A tryptophan on one of the target's helices sat at the centre of this site, with aromatic, aliphatic and polar side chains of the binder gathered around its ring. The target was a DUF3795 domain-containing protein, and the binder an 84-residue minibinder. All structures and binding effects here were predicted by computation, and none was measured.

Target sequence: MPCLLETENMPVDDTMMAVCGLLCESCDIRRMPFDDEAARVTIDWYREKGWLKKNEGVKEAIARNLICTGCHGDRAKHWSADCWILKCCVDDKNLRHCHECTDFPCDRLVDWSRKNEEYAKAFGRLAQLRTTA

Starting binder: QRIARRLLRGLSPAESIAAVAHRAVQRGVDEEFSVHLYKMLMHEYGLSFSQINELERELEAEMGDDEEVDELMEEMIREYRRAQ

The predicted pose of the binder on its target:
Amino acid sequence: MPCLLETENMPVDDTMMAVCGLLCESCDIRRMPFDDEAARVTIDWYREKGWLKKNEGVKEAIARNLICTGCHGDRAKHWSADCWILKCCVDDKNLRHCHECTDFPCDRLVDWSRKNEEYAKAFGRLAQLRTTA
Amino acid sequence: QRIARRLLRGLSPAESIAAVAHRAVQRGVDEEFSVHLYKMLMHEYGLSFSQINELERELEAEMGDDEEVDELMEEMIREYRRAQ
Repeated sequence: MPCLLETENMPVDDTMMAVCGLLCESCDIRRMPFDDEAARVTIDWYREKGWLKKNEGVKEAIARNLICTGCHGDRAKHWSADCWILKCCVDDKNLRHCHECTDFPCDRLVDWSRKNEEYAKAFGRLAQLRTTA
Repeated sequence: QRIARRLLRGLSPAESIAAVAHRAVQRGVDEEFSVHLYKMLMHEYGLSFSQINELERELEAEMGDDEEVDELMEEMIREYRRAQ
């Protein structure tokens, strides 16, 4: 799971990385419509929360908009359409990712990145991209 | 979102939101609202499915019948609906 390791010089794919540096390519919610294991994990959780009946699955989750197409996909089908990072980066500043911002790393994003380890990793990916651009 | 940020006594913001979300699921009061709260836990606080489940288990043991959770849930539902 580490991405952005120095051993590979891979370009960032807009469809595979969120504006904040999280990796959408491995996200079970995004992959649910087309990956059997992601579907199993996600649908089981939705059933546990009572959002799907035992006999309901991927079709019903899609119909109820319990999906995500990523930050650069269909905004109407985004897990967190009102995300402040997404609104700032894309809507306000017309950027693809936060590391492209002249204010990067802004205090708000740094504070966000300290909430957990996955957010810190996402921030690190952006910081590395900034230094190699 | 403009969901009220009142905290349950002795709980962090994430814990308060999780308690309300869990109660909302148990009550079946408003599916759209409960989905919204879980989106917030995952997005704002970075919790995975399993971390949320573990947190809910701990909170249920501590606050399963606490009326303060129901009161906060009702307040948050009103604010959520007004923000629609």

That central residue was the target's Trp45. The binder's third helix laid Tyr38 and Met42 against it and also reached the target's Trp51 and Trp79, while the fourth helix met it with Phe49, Ile52 and Asn53. Each candidate was built on the best design so far, called the reference, and every swap was in the binder.

### Candidate 1: positions 35 and 53

When valine 35 went to isoleucine and asparagine 53 to aspartate, the result was tighter predicted binding. Ile35 lay against the target's Trp51 and Leu66 as valine had, with an extra carbon to offer. Asp53 kept the hydrogen bond to the target's Trp45 and turned the one to Lys49 into a salt bridge, although it now brought a negative charge close to Glu48, a former partner. The salt bridge, fuller packing or both may have outweighed that repulsion. Both swaps entered the reference.

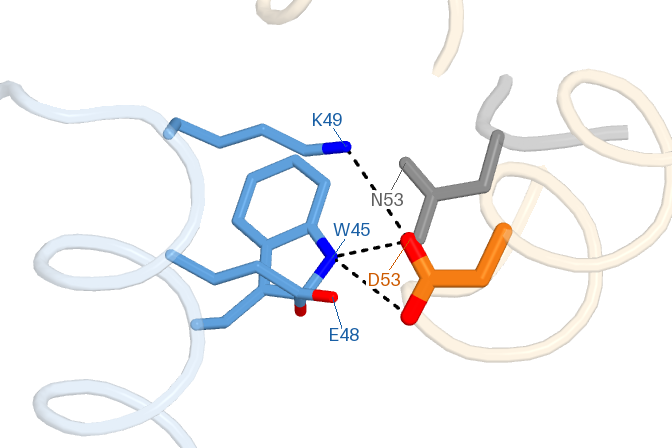
Asparagine 53 to aspartate, with the old side chain gray, the new one orange, and the target's Trp45, Glu48 and Lys49 blue. Only one of the repeated predictions is pictured each time, with dashes for its possible hydrogen bonds; the discussion ignores those that don't recur across predictions.

### Candidate 2: positions 43 and 49

Swapping histidine 43 to isoleucine and phenylalanine 49 to valine made predicted binding much weaker. In the reference, His43 rested on the target's Ser80 and hydrogen-bonded through its backbone to Tyr119, while Phe49 covered the target's Ile29, Val41, Thr42 and Trp45. The candidate could not be placed reliably, so losing cover over that largely nonpolar patch was only a plausible cause. Neither swap was kept.

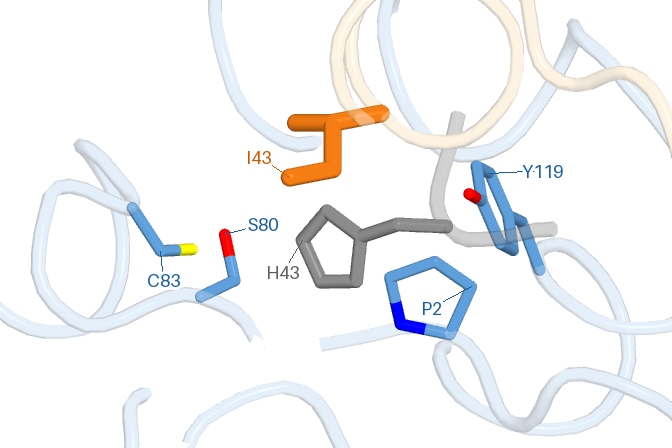
Histidine 43 to isoleucine, with the target's Pro2, Ser80, Cys83 and Tyr119.

### Candidate 3: positions 38 and 39

The variant with tyrosine 38 to isoleucine and lysine 39 to arginine looked, in the model, like a far worse binder than the reference. Tyr38 had nestled among the target's Trp45, Lys49 and Trp51, and Lys39 had leaned on the target's Trp79 and hydrogen-bonded to its backbone. No trustworthy complex emerged. A short, branched isoleucine probably could not fill the space of a ring, though the two swaps were not separated. The reference stood.

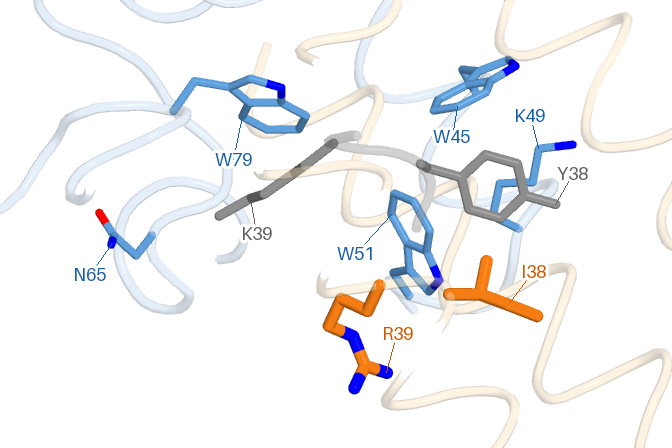
Tyrosine 38 to isoleucine and lysine 39 to arginine, overlaid on the earlier pose with the target's Trp45, Lys49, Trp51, Asn65 and Trp79.

### Candidate 4: positions 36 and 45

Histidine 36 to phenylalanine and tyrosine 45 to serine were tried, and binding rose, per the model. Position 36 made no lasting contact with the target before or after. At the end of the third helix, the binder's Tyr45 had only grazed the target's Asn116 and Tyr119, whereas Ser45 made a backbone hydrogen bond to Asn116. A smaller residue may have let the helix end settle more closely, or Phe36 may have helped the binder's own fold. Both were carried forward, even though the binder's Lys39 lost its hydrogen bond to the target's Trp79.

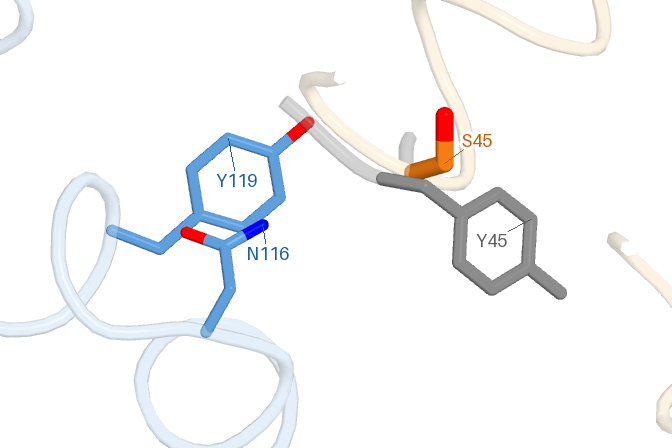
Tyrosine 45 to serine, with the target's Asn116 and Tyr119.

### Candidate 5: positions 38 and 49

The variant with tyrosine 38 to phenylalanine and phenylalanine 49 to histidine was one to drop, predicted to bind far worse. It removed the hydroxyl from the ring beside the target's Trp45, Lys49 and Trp51, and put a smaller, polar ring where Phe49 had met the target's Ile29 and Val41. With no dependable bound structure, neither swap could be singled out, but keeping both positions aromatic was evidently not enough.

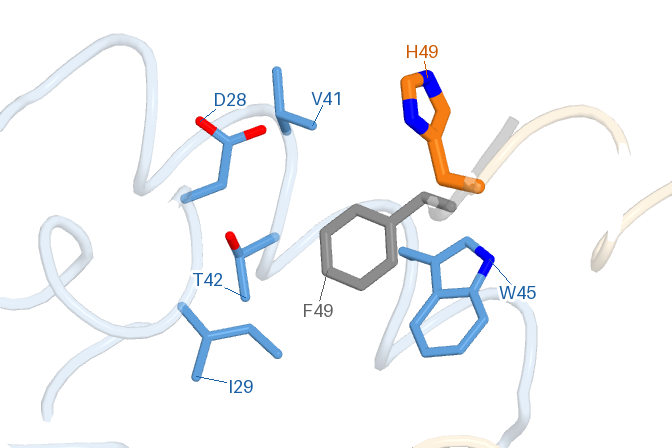
Phenylalanine 49 to histidine, overlaid on the earlier pose with the target's Asp28, Ile29, Val41, Thr42 and Trp45.

### Candidate 6: positions 39 and 45

Once lysine 39 to threonine and serine 45 to tryptophan were in the sequence, computed affinity was much lower. The binder sat differently, and neither new residue held steady contact, so Lys39's packing against the target's Trp79 and Ser45's bond to the target's Asn116 were gone. Threonine may have been too short to reach, or tryptophan too bulky for the helix end. Both were discarded.

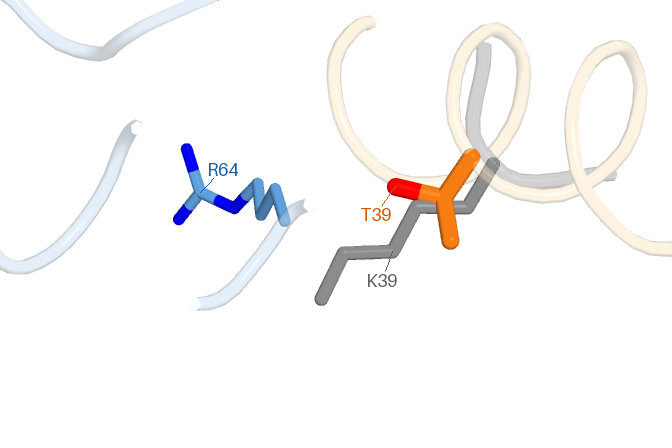
Lysine 39 to threonine, with the old binder overlaid on the new pose and the target's Arg64 drawn.

### Candidate 7: positions 31 and 49

Introducing glutamate 31 to phenylalanine and phenylalanine 49 to lysine gave looser predicted binding. Phe31 still touched the target's Trp51 but could not keep glutamate's salt bridge to Arg64. The new lysine paired with the target's Asp28 and stayed on Trp45, yet let go of Ile29, Val41 and Thr42, and the binder's Ile52 came off Trp45. The new charge pair apparently did not repay those losses, and the reference stayed.

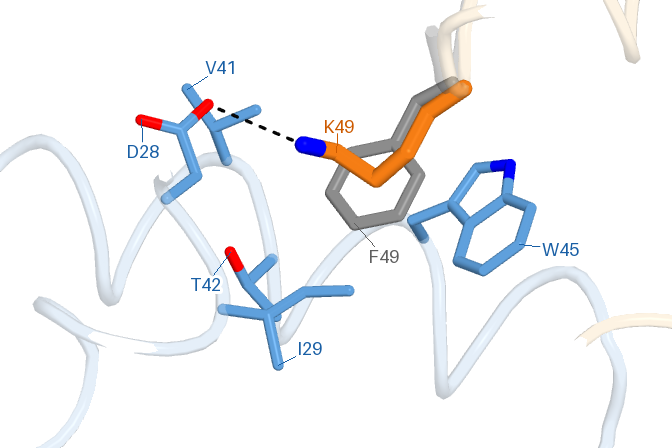
Phenylalanine 49 to lysine, with the target's Asp28, Ile29, Val41, Thr42 and Trp45.

### Candidate 8: positions 45 and 49

Serine 45 to alanine with phenylalanine 49 to valine made modelled binding much weaker. Ala45 preserved the backbone bond to the target's Asn116, which pointed suspicion at Val49. It reached only Trp45 of the target patch, and the binder's Ile52 again lost that tryptophan. The binder's Lys39 regained its bond to the target's Trp79 backbone and its Ser48 touched the target's Leu4, but the candidate was still set aside.

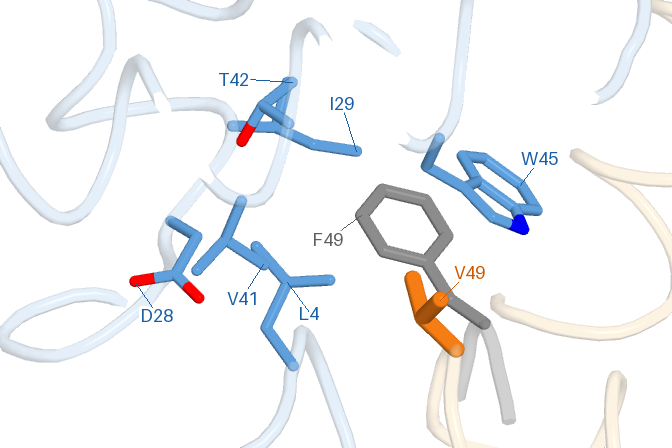
Phenylalanine 49 to valine, with the target's Leu4, Asp28, Ile29, Val41, Thr42 and Trp45.

### Candidate 9: positions 34 and 49

The variant with serine 34 to arginine and phenylalanine 49 to leucine looked like a far worse binder in the prediction. Ser34 had hydrogen-bonded to the target's Trp51, whereas the long arginine bonded to the backbone of the target's Lys49, and the binder's Glu31 slipped off Trp51. Leu49 engaged only the target's Trp45, through packing and a backbone hydrogen bond. The grip seemed to loosen in both areas, and neither swap was retained.

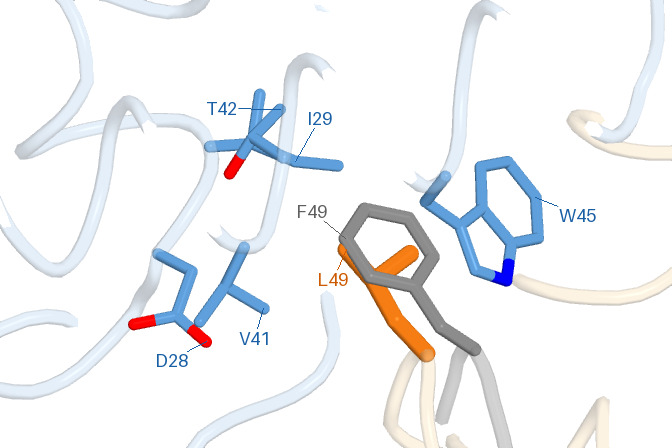
Phenylalanine 49 to leucine, with the target's Asp28, Ile29, Val41, Thr42 and Trp45.

### Candidate 10: positions 31 and 38

Glutamate 31 to aspartate and tyrosine 38 to phenylalanine were tried, and binding dropped sharply, per the model. No convincing placement was found. The shorter aspartate may have fallen short of the target's Trp51 and Arg64, which Glu31 had reached. Phe38 had now appeared in two poor candidates, hinting that the hydroxyl mattered, although Tyr38's packing contacts did not explain why. The reference was unchanged.

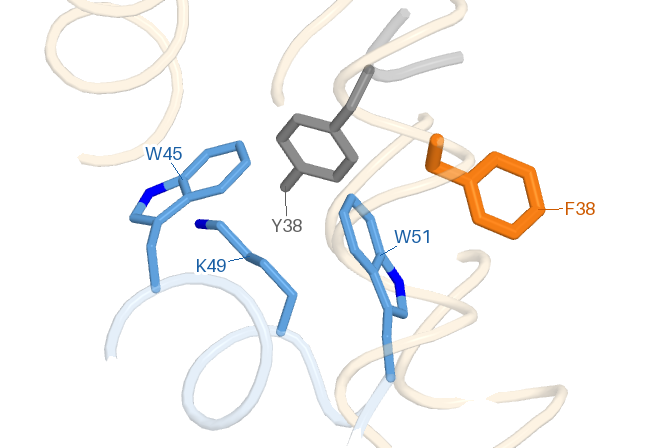
Tyrosine 38 to phenylalanine, overlaid on the earlier pose with the target's Trp45, Lys49 and Trp51.

### Candidate 11: positions 16, 24, 39 and 51

The variant with serine 16 to threonine, alanine 24 to isoleucine, lysine 39 to arginine and glutamine 51 to glutamate was a keeper, predicted to bind better. Arg39 stayed against the target's Trp79 and added a hydrogen bond to the backbone of Asn65, a job that suits its long reach and flat, donor-rich tip. Positions 16 and 24 in the second helix and 51 in the fourth had no persistent target contact but could have helped indirectly. All four joined the reference. In hindsight, Ile38 became the likelier problem in candidate 3.

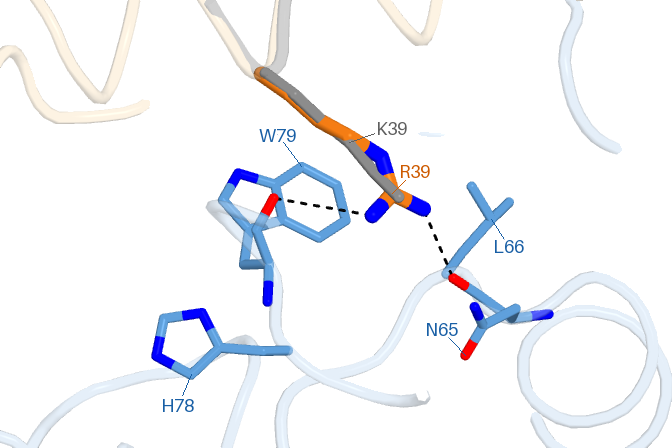
Lysine 39 to arginine, with the target's Asn65, Leu66, His78 and Trp79.

### Candidate 12: positions 34 and 39

Once serine 34 to valine and arginine 39 to leucine were in place, expected affinity was far lower. Neither nonpolar side chain could supply the hydrogen bonds that Ser34 had made to the target's Trp51 and Arg39 to the backbone of its Asn65. That explanation remained an inference, since the bound arrangement was too uncertain to read. Both swaps were dropped.

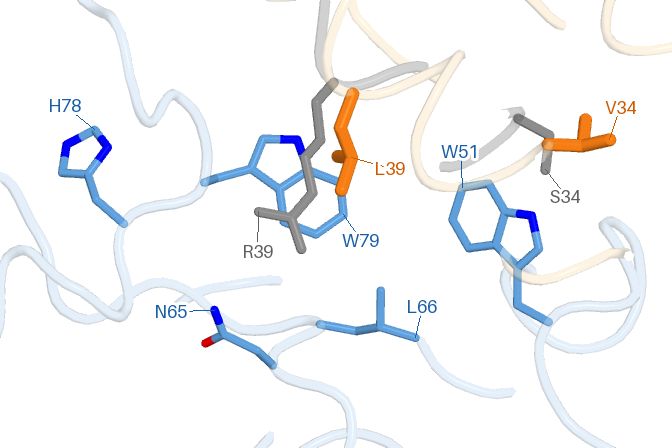
Arginine 39 to leucine and serine 34 to valine, overlaid on the earlier pose with the target's Trp51, Asn65, Leu66, His78 and Trp79.

### Candidate 13: positions 38 and 52

When tyrosine 38 went to tryptophan and isoleucine 52 to methionine, predicted binding became much looser. Met52 still lay on the target's Trp45, as isoleucine had. Trp38 kept the target's Trp51 but lost Trp45 and Lys49, and the binder's Glu31 no longer rested on Trp51. The larger ring probably fitted poorly between the target's tryptophans. The reference held.

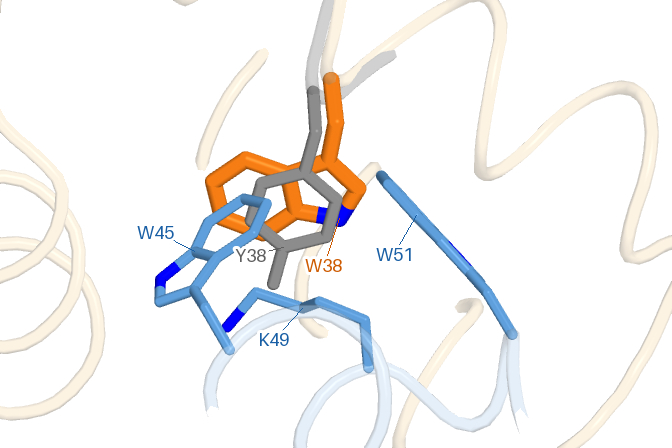
Tyrosine 38 to tryptophan, with the target's Trp45, Lys49 and Trp51.

### Candidate 14: positions 44 and 49

Glutamate 44 to tyrosine with phenylalanine 49 to leucine made computed binding weaker. Glu44 had formed a salt bridge with the target's Lys115, while the uncharged tyrosine merely brushed Lys115 and Tyr119. Leu49 again held the target's Trp45 but missed Ile29, Val41 and Thr42. Either loss could have been responsible, and neither swap went forward.

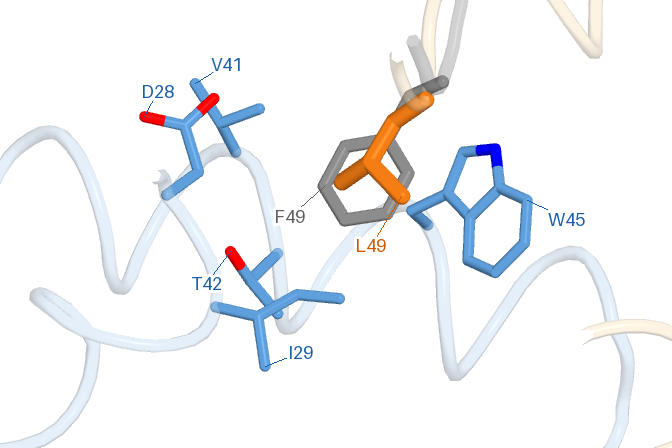
Phenylalanine 49 to leucine, shown with the target's Asp28, Ile29, Val41, Thr42 and Trp45.

### Candidate 15: positions 49 and 53

The variant with phenylalanine 49 to methionine and aspartate 53 to asparagine looked, as modelled, like neither a better nor a worse binder. Met49 retained the target's Thr42 and Trp45 but not Ile29 or Val41. Asn53 gave up the salt bridge, removed the like-charge pairing, and hydrogen-bonded to the target's Trp45, Glu48 and Lys49. Long, flexible and nonpolar, methionine may have been a fair stand-in for the ring, or the swaps may have offset each other. The reference was kept.

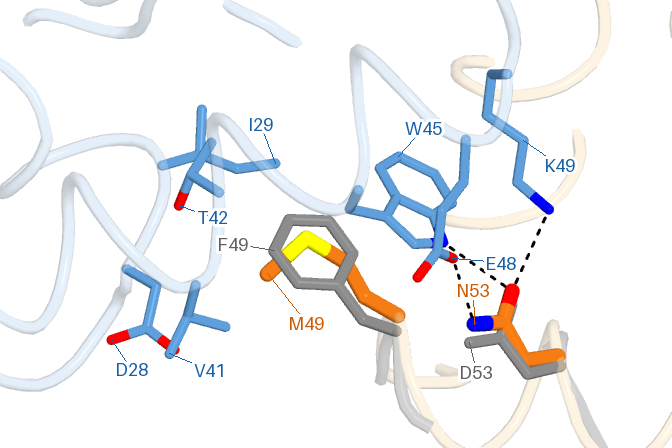
Phenylalanine 49 to methionine and aspartate 53 to asparagine, with the target's Ile29, Val41, Thr42, Trp45, Glu48 and Lys49.

### Candidate 16: positions 25 and 35

Valine 25 to alanine and isoleucine 35 to methionine were tried, and binding fell, per the model. Ala25, in the second helix, still touched the target's Lys49, and Met35 still met its Trp51 and Leu66. Farther away, the binder's Glu44 lost its salt bridge to the target's Lys115. The local contacts did not explain the decline, and the swaps were not adopted.

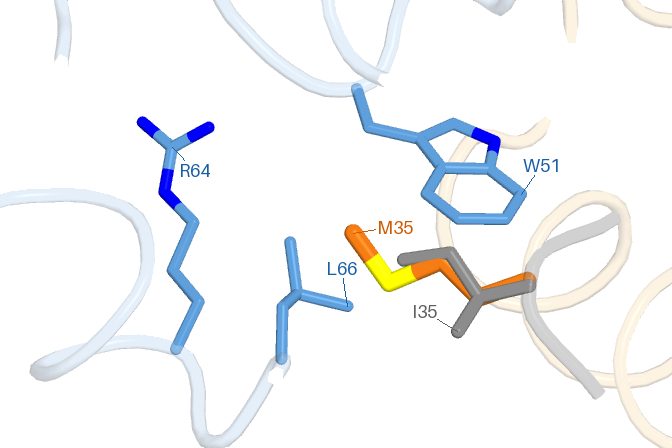
Isoleucine 35 to methionine, with the target's Trp51, Arg64 and Leu66.

### The resulting design

Candidate 11 was the best overall, predicted to bind far better than the start and with a confidently modelled interface. It carried Thr16, Ile24, Ile35, Phe36, Arg39, Ser45, Glu51 and Asp53.

Final binder: QRIARRLLRGLSPAETIAAVAHRIVQRGVDEEFSIFLYRMLMHESGLSFSEIDELERELEAEMGDDEEVDELMEEMIREYRRAQ

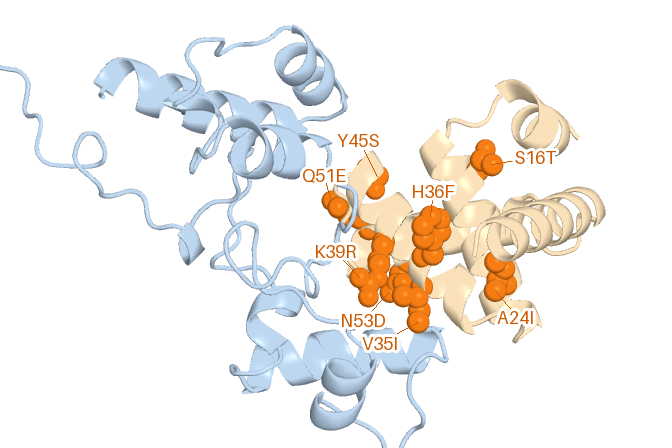
The whole final complex, with the target pale blue, the binder pale orange, and side chains that differ from the start as orange spheres.

The predictions favored a binder fitted closely around the target's Trp45, Trp51 and Trp79, though swaps always came in groups, so each preference was inferred. At the core they favored tyrosine at binder position 38 and phenylalanine at 49, with methionine a possible substitute at 49. The binder's Ile35, Met42 and Ile52 supplied the surrounding nonpolar packing.

Around that core they favored a small hydrogen-bonding residue at 34, arginine at 39 and a small residue at 45. Acidic side chains at 31, 44, 53 and 56 paired with the target's Arg64, Lys115 and Lys49, although asparagine remained plausible at 53. The swaps to avoid, on these predictions, were replacing Tyr38 even with another aromatic, putting short or polar side chains at 49, removing the hydrogen-bonding groups at 34 and 39, adding bulk at 45, and giving up the outer salt bridges.